Interviewer: The target is an antibiotic biosynthesis monooxygenase from Pseudomonadota: MTELTNIAFIRALPGKSLELGRELCALVTPTREEEGCIGYEVHQSGDDPDIWFLYENWRSAEDMEAHFDTPHFAAFSERAEMLVEGELTLHRFMRYSDVKVIEARGCAA

The starting antibody Fv is: VH: QVKLVQSGAEVKKPGASVKVSCKASGYISFIDGIAWVRQAPGQGLEWIGEINHAKRNTNYAQKFQGRATMTADTSTSTVYMELSSLRSEDTAVYYCARFRAGLRAFDVWGQGTTVTVSS VL: DIQMTQSPSSLSASVGDRVTITCQASQDVFNELNWYQQKPGKAPKLLIYYADSLRSGVPSRFSGSGSGTDYTFTISSLQPEDIATYYCQQTYYDEGTFGGGTKVEIK

Computed backbone of the complex, before any changes:
């Protein structure tokens, strides 16, 4: 299994930023309790309060799939549609600075 | 559970247009999309484009730019794909599929709609 | 435009055989590589995504591997119900390009 980092940028609709922030924060505890979650952090932009940034670390892509099927993500998604402007931008990264041994990245050790 | 149900088979003459519908039942997140993929008889899968059903932004394969138009009706959870200036080589089964953003893959497919273009 | 070259175009194998299919992208797709199974008259079915991640409910005899431009799909022990055409697909670039397909038959 290959660890991955997911980066999400989300823009709130005008007047909805604090409500979006509350919904994002409600995700944090249940998401961190998922077995495959290595890290999950919500940030608000210091330059534009309508912009939110999620920094997510997952044990595997399968664990991220499981995250998107959770009840807590489904509840967030239903509410967020009316709070978010445009599309949510998702970007996947593999950590490059501390490359794990090959068996941990591509094969179970 | 998400299901995608497509409109029925179509027979068209060259030069006509066809509009195929794809109705979703069940949950589709606003971060997901609906893609269209076709398959000519005996041939492989060909990506046409996709639409985010909630935000309605679109992306088309270069080959179909200017001929394919995708639209969404959020109130009925239905996406449409219209292909204009039909030619015999457009004869194919047309599939809609959910692009699942978390997977970046097509995890749910419609049953397909056969479009036949003949004189 | 990204091109996806899938090999072989067809193969025939016995039940219990290990089957290997390759997919080569014309440029790096950064593990955004999926595998689908299509049985005659049916819509495709997602088996593997992100190069090596097995979709929930898919039998463990299916696996994927690879990186960069070179990806491999493996059936560890071919079963009669695995007769199908298999497609790779990249989704890193905006146009979700499919490979040409590999038809798998039983001897």
């Amino acid at each position: 299994m290959t660890e991955l980092t997911n980066i999400a940028f989300i823009r709130a609709l005008p007047g909805k930023s604090l409500e979006l922030g509350r919904e994002l924060c409600a995700l944090v505890t249940p998401t961190r309790e998922e077995e495959g979650c290595i890290g999950y952090e919500v940030h608000q932009s210091g330059d534009d309060p309508d912009i939110w940034f999620l920094y997510e670390n997952w044990r595997s892509a399968e664990d991220m799939e499981a995250h998107f099927d959770t009840p807590h993500f489904a509840a967030f998604s239903e509410r967020a549609e009316m709070l978010v402007e445009g599309e949510l931008t998702l970007h996947r990264f593999m950590r490059y600075s501390d490359v794990k041994v090959i068996e941990a990245r591509g094969c179970a050790a | 559970q998400v299901k995608l149900v497509q409109s029925g088979a179509e027979v068209k003459k060259p030069g006509a247009s066809v509009k195929v519908s794809c109705k979703a039942s069940g949950y589709i997140s606003f971060i997901d999309g609906i893609a269209w993929v076709r398959q000519a008889p005996g041939q492989g899968l060909e990506w046409i484009g996709e639409i985010n059903h909630a935000k309605r932004n679109t992306n088309y394969a270069q080959k179909f730019q200017g001929r394919a138009t995708m639209t969404a009706d959020t109130s009925t959870s239905t996406v449409y794909m219209e292909l204009s200036s039909l030619r015999s080589e457009d004869t194919a089964v047309y599939y809609c599929a959910r692009f699942r953003a978390g997977l970046r893959a097509f995890d749910v497919w419609g049953q397909g709609t056969t479009v036949t273009v003949s004189s | 435009d990204i091109q996806m070259t899938q090999s072989p175009s067809s193969l025939s194998a016995s039940v219990g055989d290990r089957v290997t299919i390759t997919c080569q992208a014309s440029q790096d797709v950064f593990n955004e590589l999926n595998w689908y199974q299509q049985k005659p008259g049916k819509a495709p079915k997602l088996l593997i995504y992100y190069a090596d991640s097995l979709r929930s409910g898919v039998p463990s005899r299916f696996s994927g591997s690879g990186s960069g431009t070179d990806y491999t799909f493996t059936i560890s022990s071919l079963q009669p119900e695995d007769i199908a055409t298999y497609y790779c697909q990249q989704t890193y670039y905006d146009e979700g390009t499919f490979g040409g397909g590999t038809k798998v038959e039983i001897k």

Designer: Every structure, gain, loss and tie here is computed rather than measured.

Interviewer: Is the H:F30V variant a stronger binder?

Designer: No, it's predicted to be far weaker. Numbering sequentially, with H: for heavy chain, L: for light and no prefix for target, H:F30 in CDR-H1 rests against S77, A80, E81, V84 and L88. Valine may be too small for that patch, but its pose is too uncertain to tell.

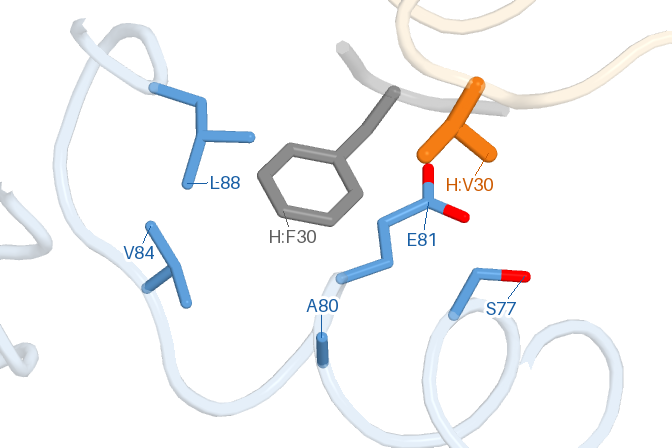
H:F30V near S77, A80, E81, V84 and L88, with the old side chain gray, the new orange and target residues blue. Dashes in these pictures mark polar contacts in a single prediction; the description keeps to bonds found in a majority of the models.

Interviewer: Which way does affinity move with L:E32D?

Designer: Upward, in the prediction, so this becomes the baseline. Both acids form a salt bridge from CDR-L1 to R92, on a target strand. The shorter aspartate may hold it with less flexibility to lose.

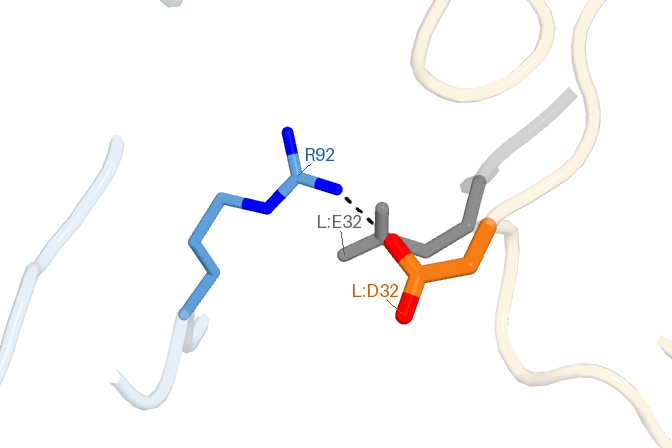
L:E32D beside target R92.

Interviewer: If built, would H:F30Y beat the baseline?

Designer: Probably not; it's expected to fall short. Tyrosine keeps A80, E81 and V84 and makes hydrogen bonds involving backbone with S77 and G86, but loses L88. Its hydroxyl may pull the ring from that hydrophobic contact.

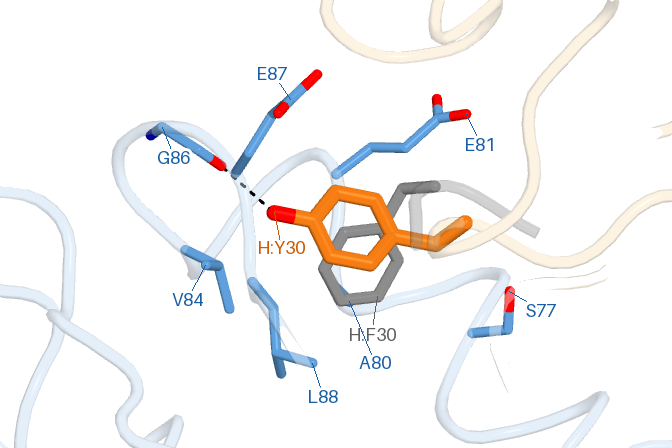
H:F30Y with target S77, A80, E81, V84, G86 and L88.

Interviewer: Say we engineer in L:S53A. Gain, loss or no real change?

Designer: A predicted gain, and we keep it. In the baseline, this CDR-L2 serine only grazes A61 and E62, while alanine sits against E62. Shedding an underused hydroxyl may make the position cheaper to bury.

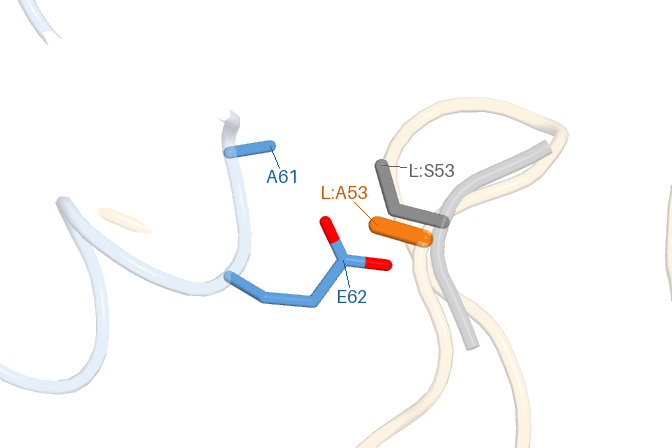
L:S53A beside target A61 and E62.

Interviewer: Does H:F30I bind more strongly?

Designer: No, it's modelled as weaker. Isoleucine trades V84 for L88 and adds a backbone hydrogen bond to S77. Meanwhile, H:Y27 shifts from E78 to A74, and both it and H:S29 lose hydrogen bonds to S77, which may be the cost.

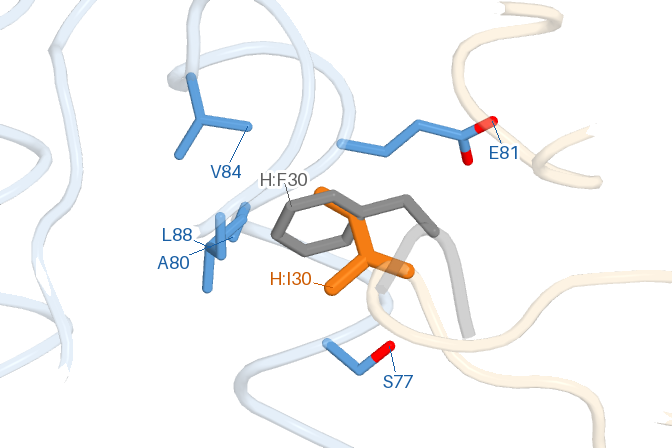
H:F30I among target S77, A80, E81, V84 and L88.

Interviewer: Where does H:I31V take affinity?

Designer: Downward, by the prediction. This CDR-H1 isoleucine reaches F68, F73 and L88, whereas valine, one carbon smaller, keeps only L88. The aromatic pair seems to need the longer reach.

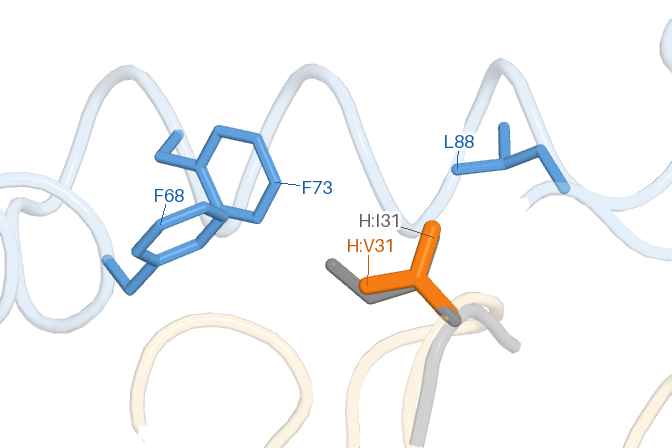
H:I31V facing target F68, F73 and L88.

Interviewer: Would H:N52S together with L:R55Q outdo the baseline?

Designer: Probably not; the pair is predicted to fall far short. In CDR-H2, serine turns simple contact with E87 into a hydrogen bond. In CDR-L2, glutamine gives up arginine's salt bridge to E65, and L:Y49 loses its hydrogen bond there too. Neglecting E65 is a plausible cause, but neither substitution appears alone.

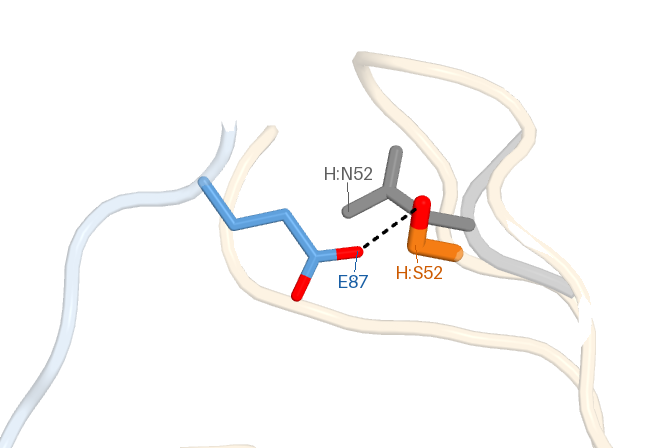
H:N52S beside target E87.

Interviewer: Suppose we put in L:D32W. Gain, loss or neither?

Designer: A large predicted loss. Tryptophan lies against R92 but cannot replace the salt bridge, and H:R104 loses contact with R92 as well. Negative charge appears to matter more here than surface area.

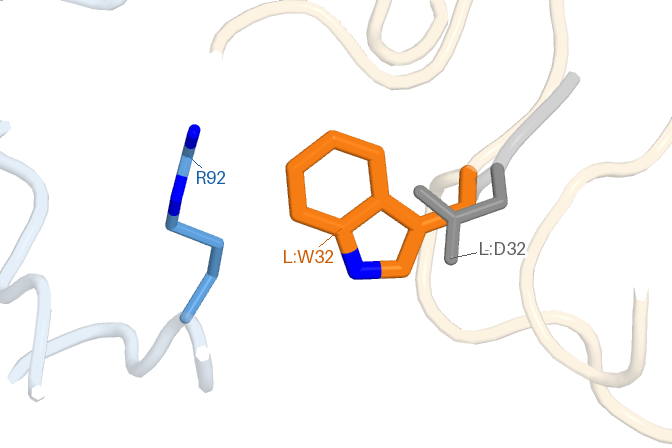
L:D32W beside target R92.

Interviewer: Is H:F30L a tighter binder?

Designer: No, it's computed to be weaker. Leucine keeps the ring's partners and adds L88 and a backbone hydrogen bond to S77. Yet H:Y27 and H:S29 lose their bonds to S77, as with isoleucine, so covering the patch may come at the neighbours' expense.

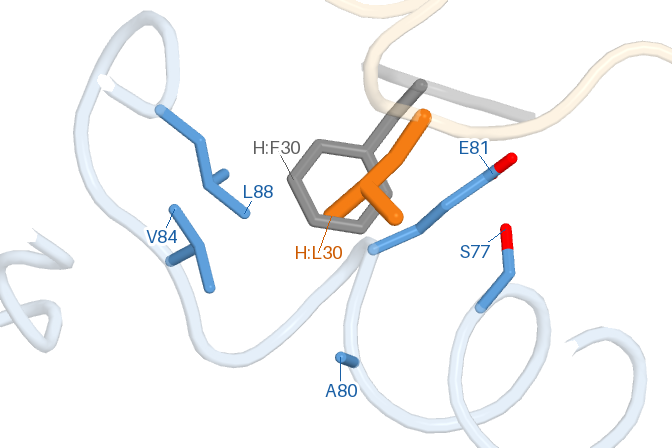
H:F30L among target S77, A80, E81, V84 and L88.

Interviewer: Which direction does affinity go with H:F30I plus H:N57K?

Designer: Sharply downward, in the model. Isoleucine again costs its neighbours their S77 bonds, while lysine in CDR-H2 touches E87 as asparagine does, forming no salt bridge. H:F30I alone does less harm, so lysine probably adds to the loss, though the contacts don't show how.

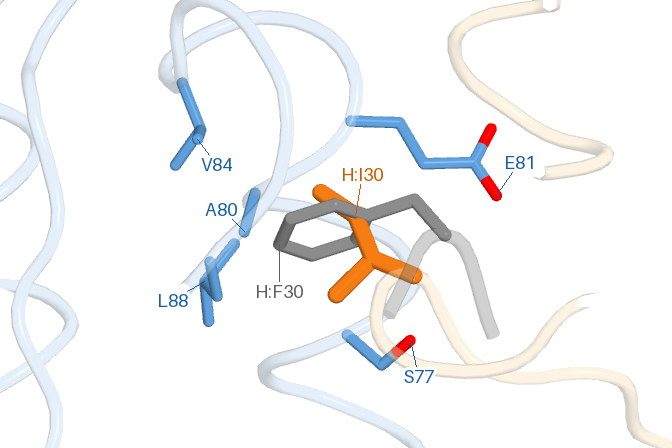
H:F30I, one of the paired substitutions, with target S77, A80, E81, V84 and L88.

Interviewer: Assuming H:L103F were made, would it beat the baseline?

Designer: Most likely, yes, says the prediction, and it carries forward. Both residues press against E65 from CDR-H3. The broader ring may fill the space better, but the unchanged contact doesn't explain the gain.

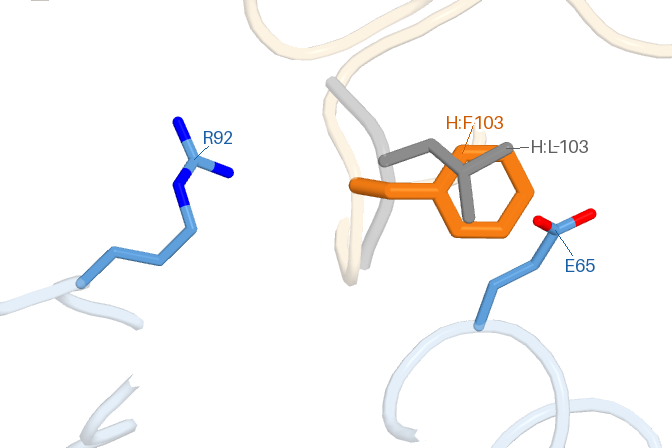
H:L103F near target E65 and R92.

Interviewer: Say we add H:G102A. What happens to binding?

Designer: A predicted gain, giving a new baseline. Glycine only brushes M64, F68, L90 and R92, whereas alanine's methyl settles on F68 and may steady CDR-H3. H:R100 gains a salt bridge to E65 and H:F103 reaches L4. H:R104 leaves R92, probably easing repulsion between positive charges, though L:Y49 loses its hydrogen bond to E65.

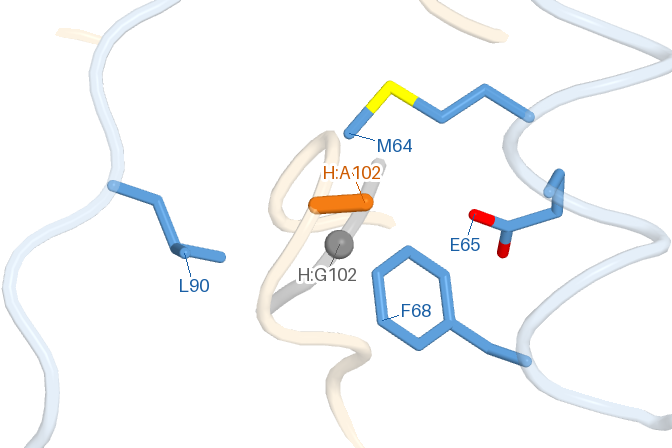
H:G102A with target M64, E65, F68 and L90.

Interviewer: Is the variant with H:K55S and H:A105N stronger?

Designer: Yes, it's predicted to be, and both stay. In CDR-H2, lysine's hydrogen bonds to the E81 and V84 backbone give way to serine's with E87. In CDR-H3, asparagine bonds to E65, where alanine has no lasting contact. CDR-H1 also shifts: H:Y27 and H:S29 give up their S77 bonds, H:Y27 bonds to the F68 backbone, and H:F30 reaches F76. Both new side chains suit acidic partners, but the credit can't be divided.

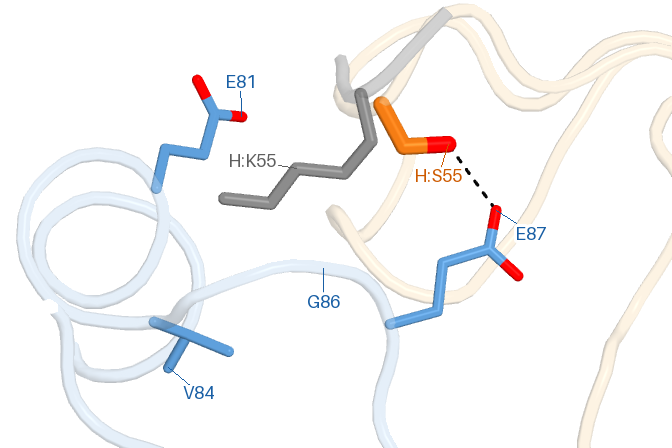
H:K55S with target E81, V84, G86 and E87.

Interviewer: How does affinity move with H:F103Y?

Designer: The estimate goes down. Tyrosine keeps the ring's contacts with L4, A61, M64, E65 and R92 and adds a backbone hydrogen bond with E65. However, H:N105 loses its E65 bond and L:Y50 leaves A61. The hydroxyl may disturb a snug fit, despite new polar contacts nearby.

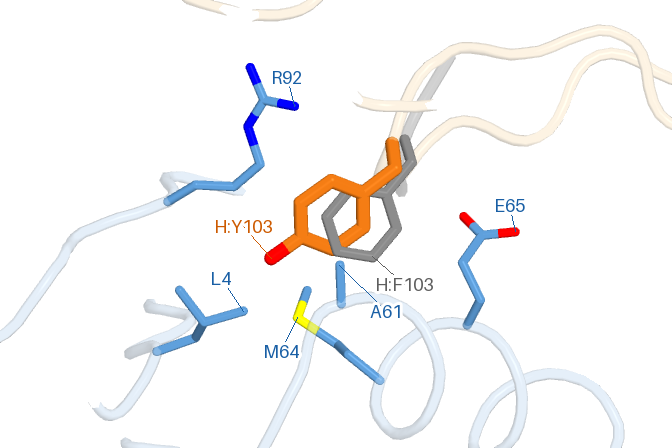
H:F103Y among target L4, A61, M64, E65 and R92.

Interviewer: Would an H:R100N variant surpass the baseline?

Designer: Probably not; it's expected to fall well short. This CDR-H3 arginine lies along E65, bonds to its backbone and forms a salt bridge with D69. Asparagine manages just a hydrogen bond to E65. That acidic helix seems to call for length and positive charge.

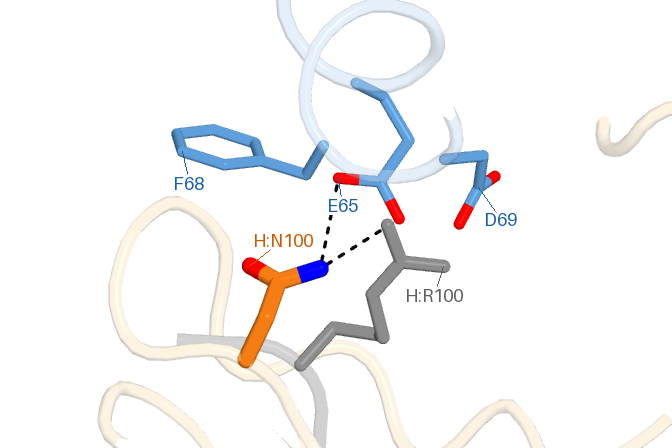
H:R100N near target E65, F68 and D69.

Interviewer: Say we engineer H:F30I into the present baseline. Gain, loss or no real change?

Designer: No real change is predicted, so phenylalanine stays. Isoleucine keeps every partner except F76, and H:H53 gains a hydrogen bond to E81. The neighbours' S77 bonds are already gone, which may be why the substitution now costs nothing apparent.

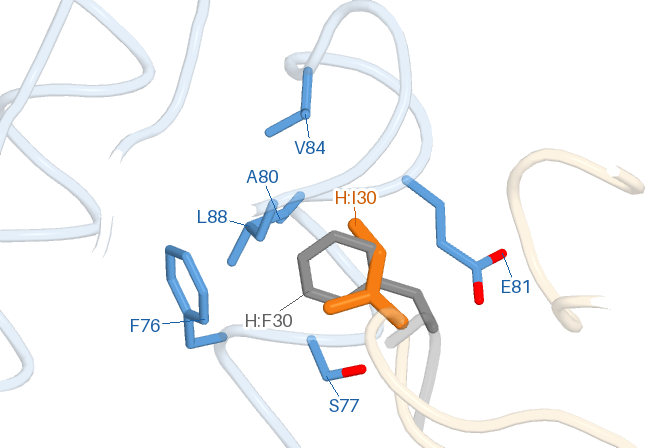
H:F30I with target F76, S77, A80, E81, V84 and L88.

Interviewer: Does H:I31Y make a stronger binder?

Designer: No, a weaker one in the prediction. Tyrosine adds F73 to isoleucine's current partners, F68 and L88, but H:Y27 loses its bond to the F68 backbone. Since valine also falls short, the site seems to favor an intermediate size.

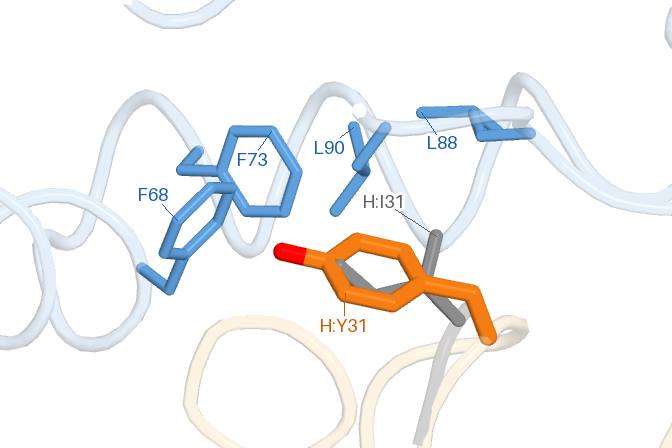
H:I31Y among target F68, F73, L88 and L90.

Interviewer: Which way does H:A102P send affinity?

Designer: Downward, as modelled. Proline keeps F68 and adds M64, L90 and a backbone hydrogen bond to R92. But H:R100 loses its bond to the E65 backbone, H:I31 leaves L88 and H:Y27 leaves S77. The rigid ring may displace its neighbours in a way alanine doesn't.

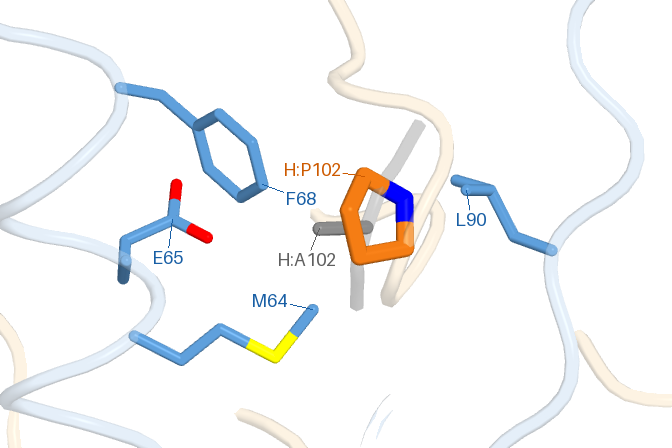
H:A102P with target M64, E65, F68 and L90.

Interviewer: Which design comes out best overall?

Designer: The one carrying L:E32D, L:S53A, H:L103F, H:G102A, H:K55S and H:A105N. It's predicted to bind far better than the start, with a confidently modelled interface: VH: QVKLVQSGAEVKKPGASVKVSCKASGYISFIDGIAWVRQAPGQGLEWIGEINHASRNTNYAQKFQGRATMTADTSTSTVYMELSSLRSEDTAVYYCARFRAAFRNFDVWGQGTTVTVSS VL: DIQMTQSPSSLSASVGDRVTITCQASQDVFNDLNWYQQKPGKAPKLLIYYADALRSGVPSRFSGSGSGTDYTFTISSLQPEDIATYYCQQTYYDEGTFGGGTKVEIK

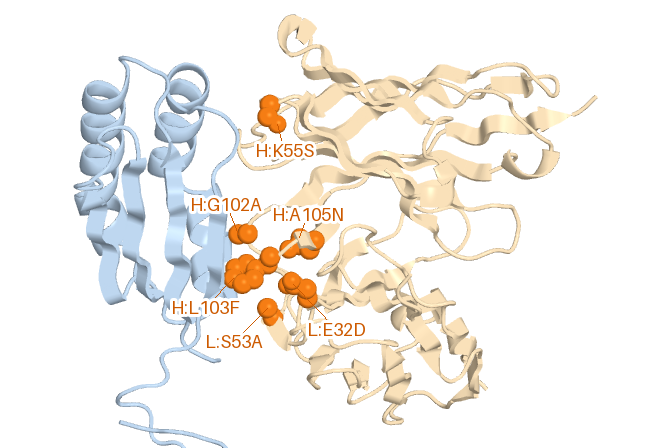
The final complex, with the target pale blue, the binder pale orange and the changed side chains as orange spheres.

Interviewer: What does this target want from a binder?

Designer: The predictions favor closely fitted hydrophobic side chains: phenylalanine at H:30 over the helix around S77, though isoleucine ties in the final setting, isoleucine at H:31 against F68 and L88, alanine at H:102 on F68, and phenylalanine at H:103 between L4 and the helix carrying E65. Alanine also suits L:53, beside E62.

Around these, they favor aspartate at L:32 for R92 and arginine at H:100 for D69 and E65. Serine at H:55 and asparagine at H:105, supported only as a pair, offer hydrogen bonds to E87 and E65.

They disfavor removing those salt bridges, valine at H:30 or H:31, tyrosine at H:30, H:31 or H:103, proline at H:102, and probably lysine at H:57. Extra contacts at one position often fail to pay when its neighbours lose theirs.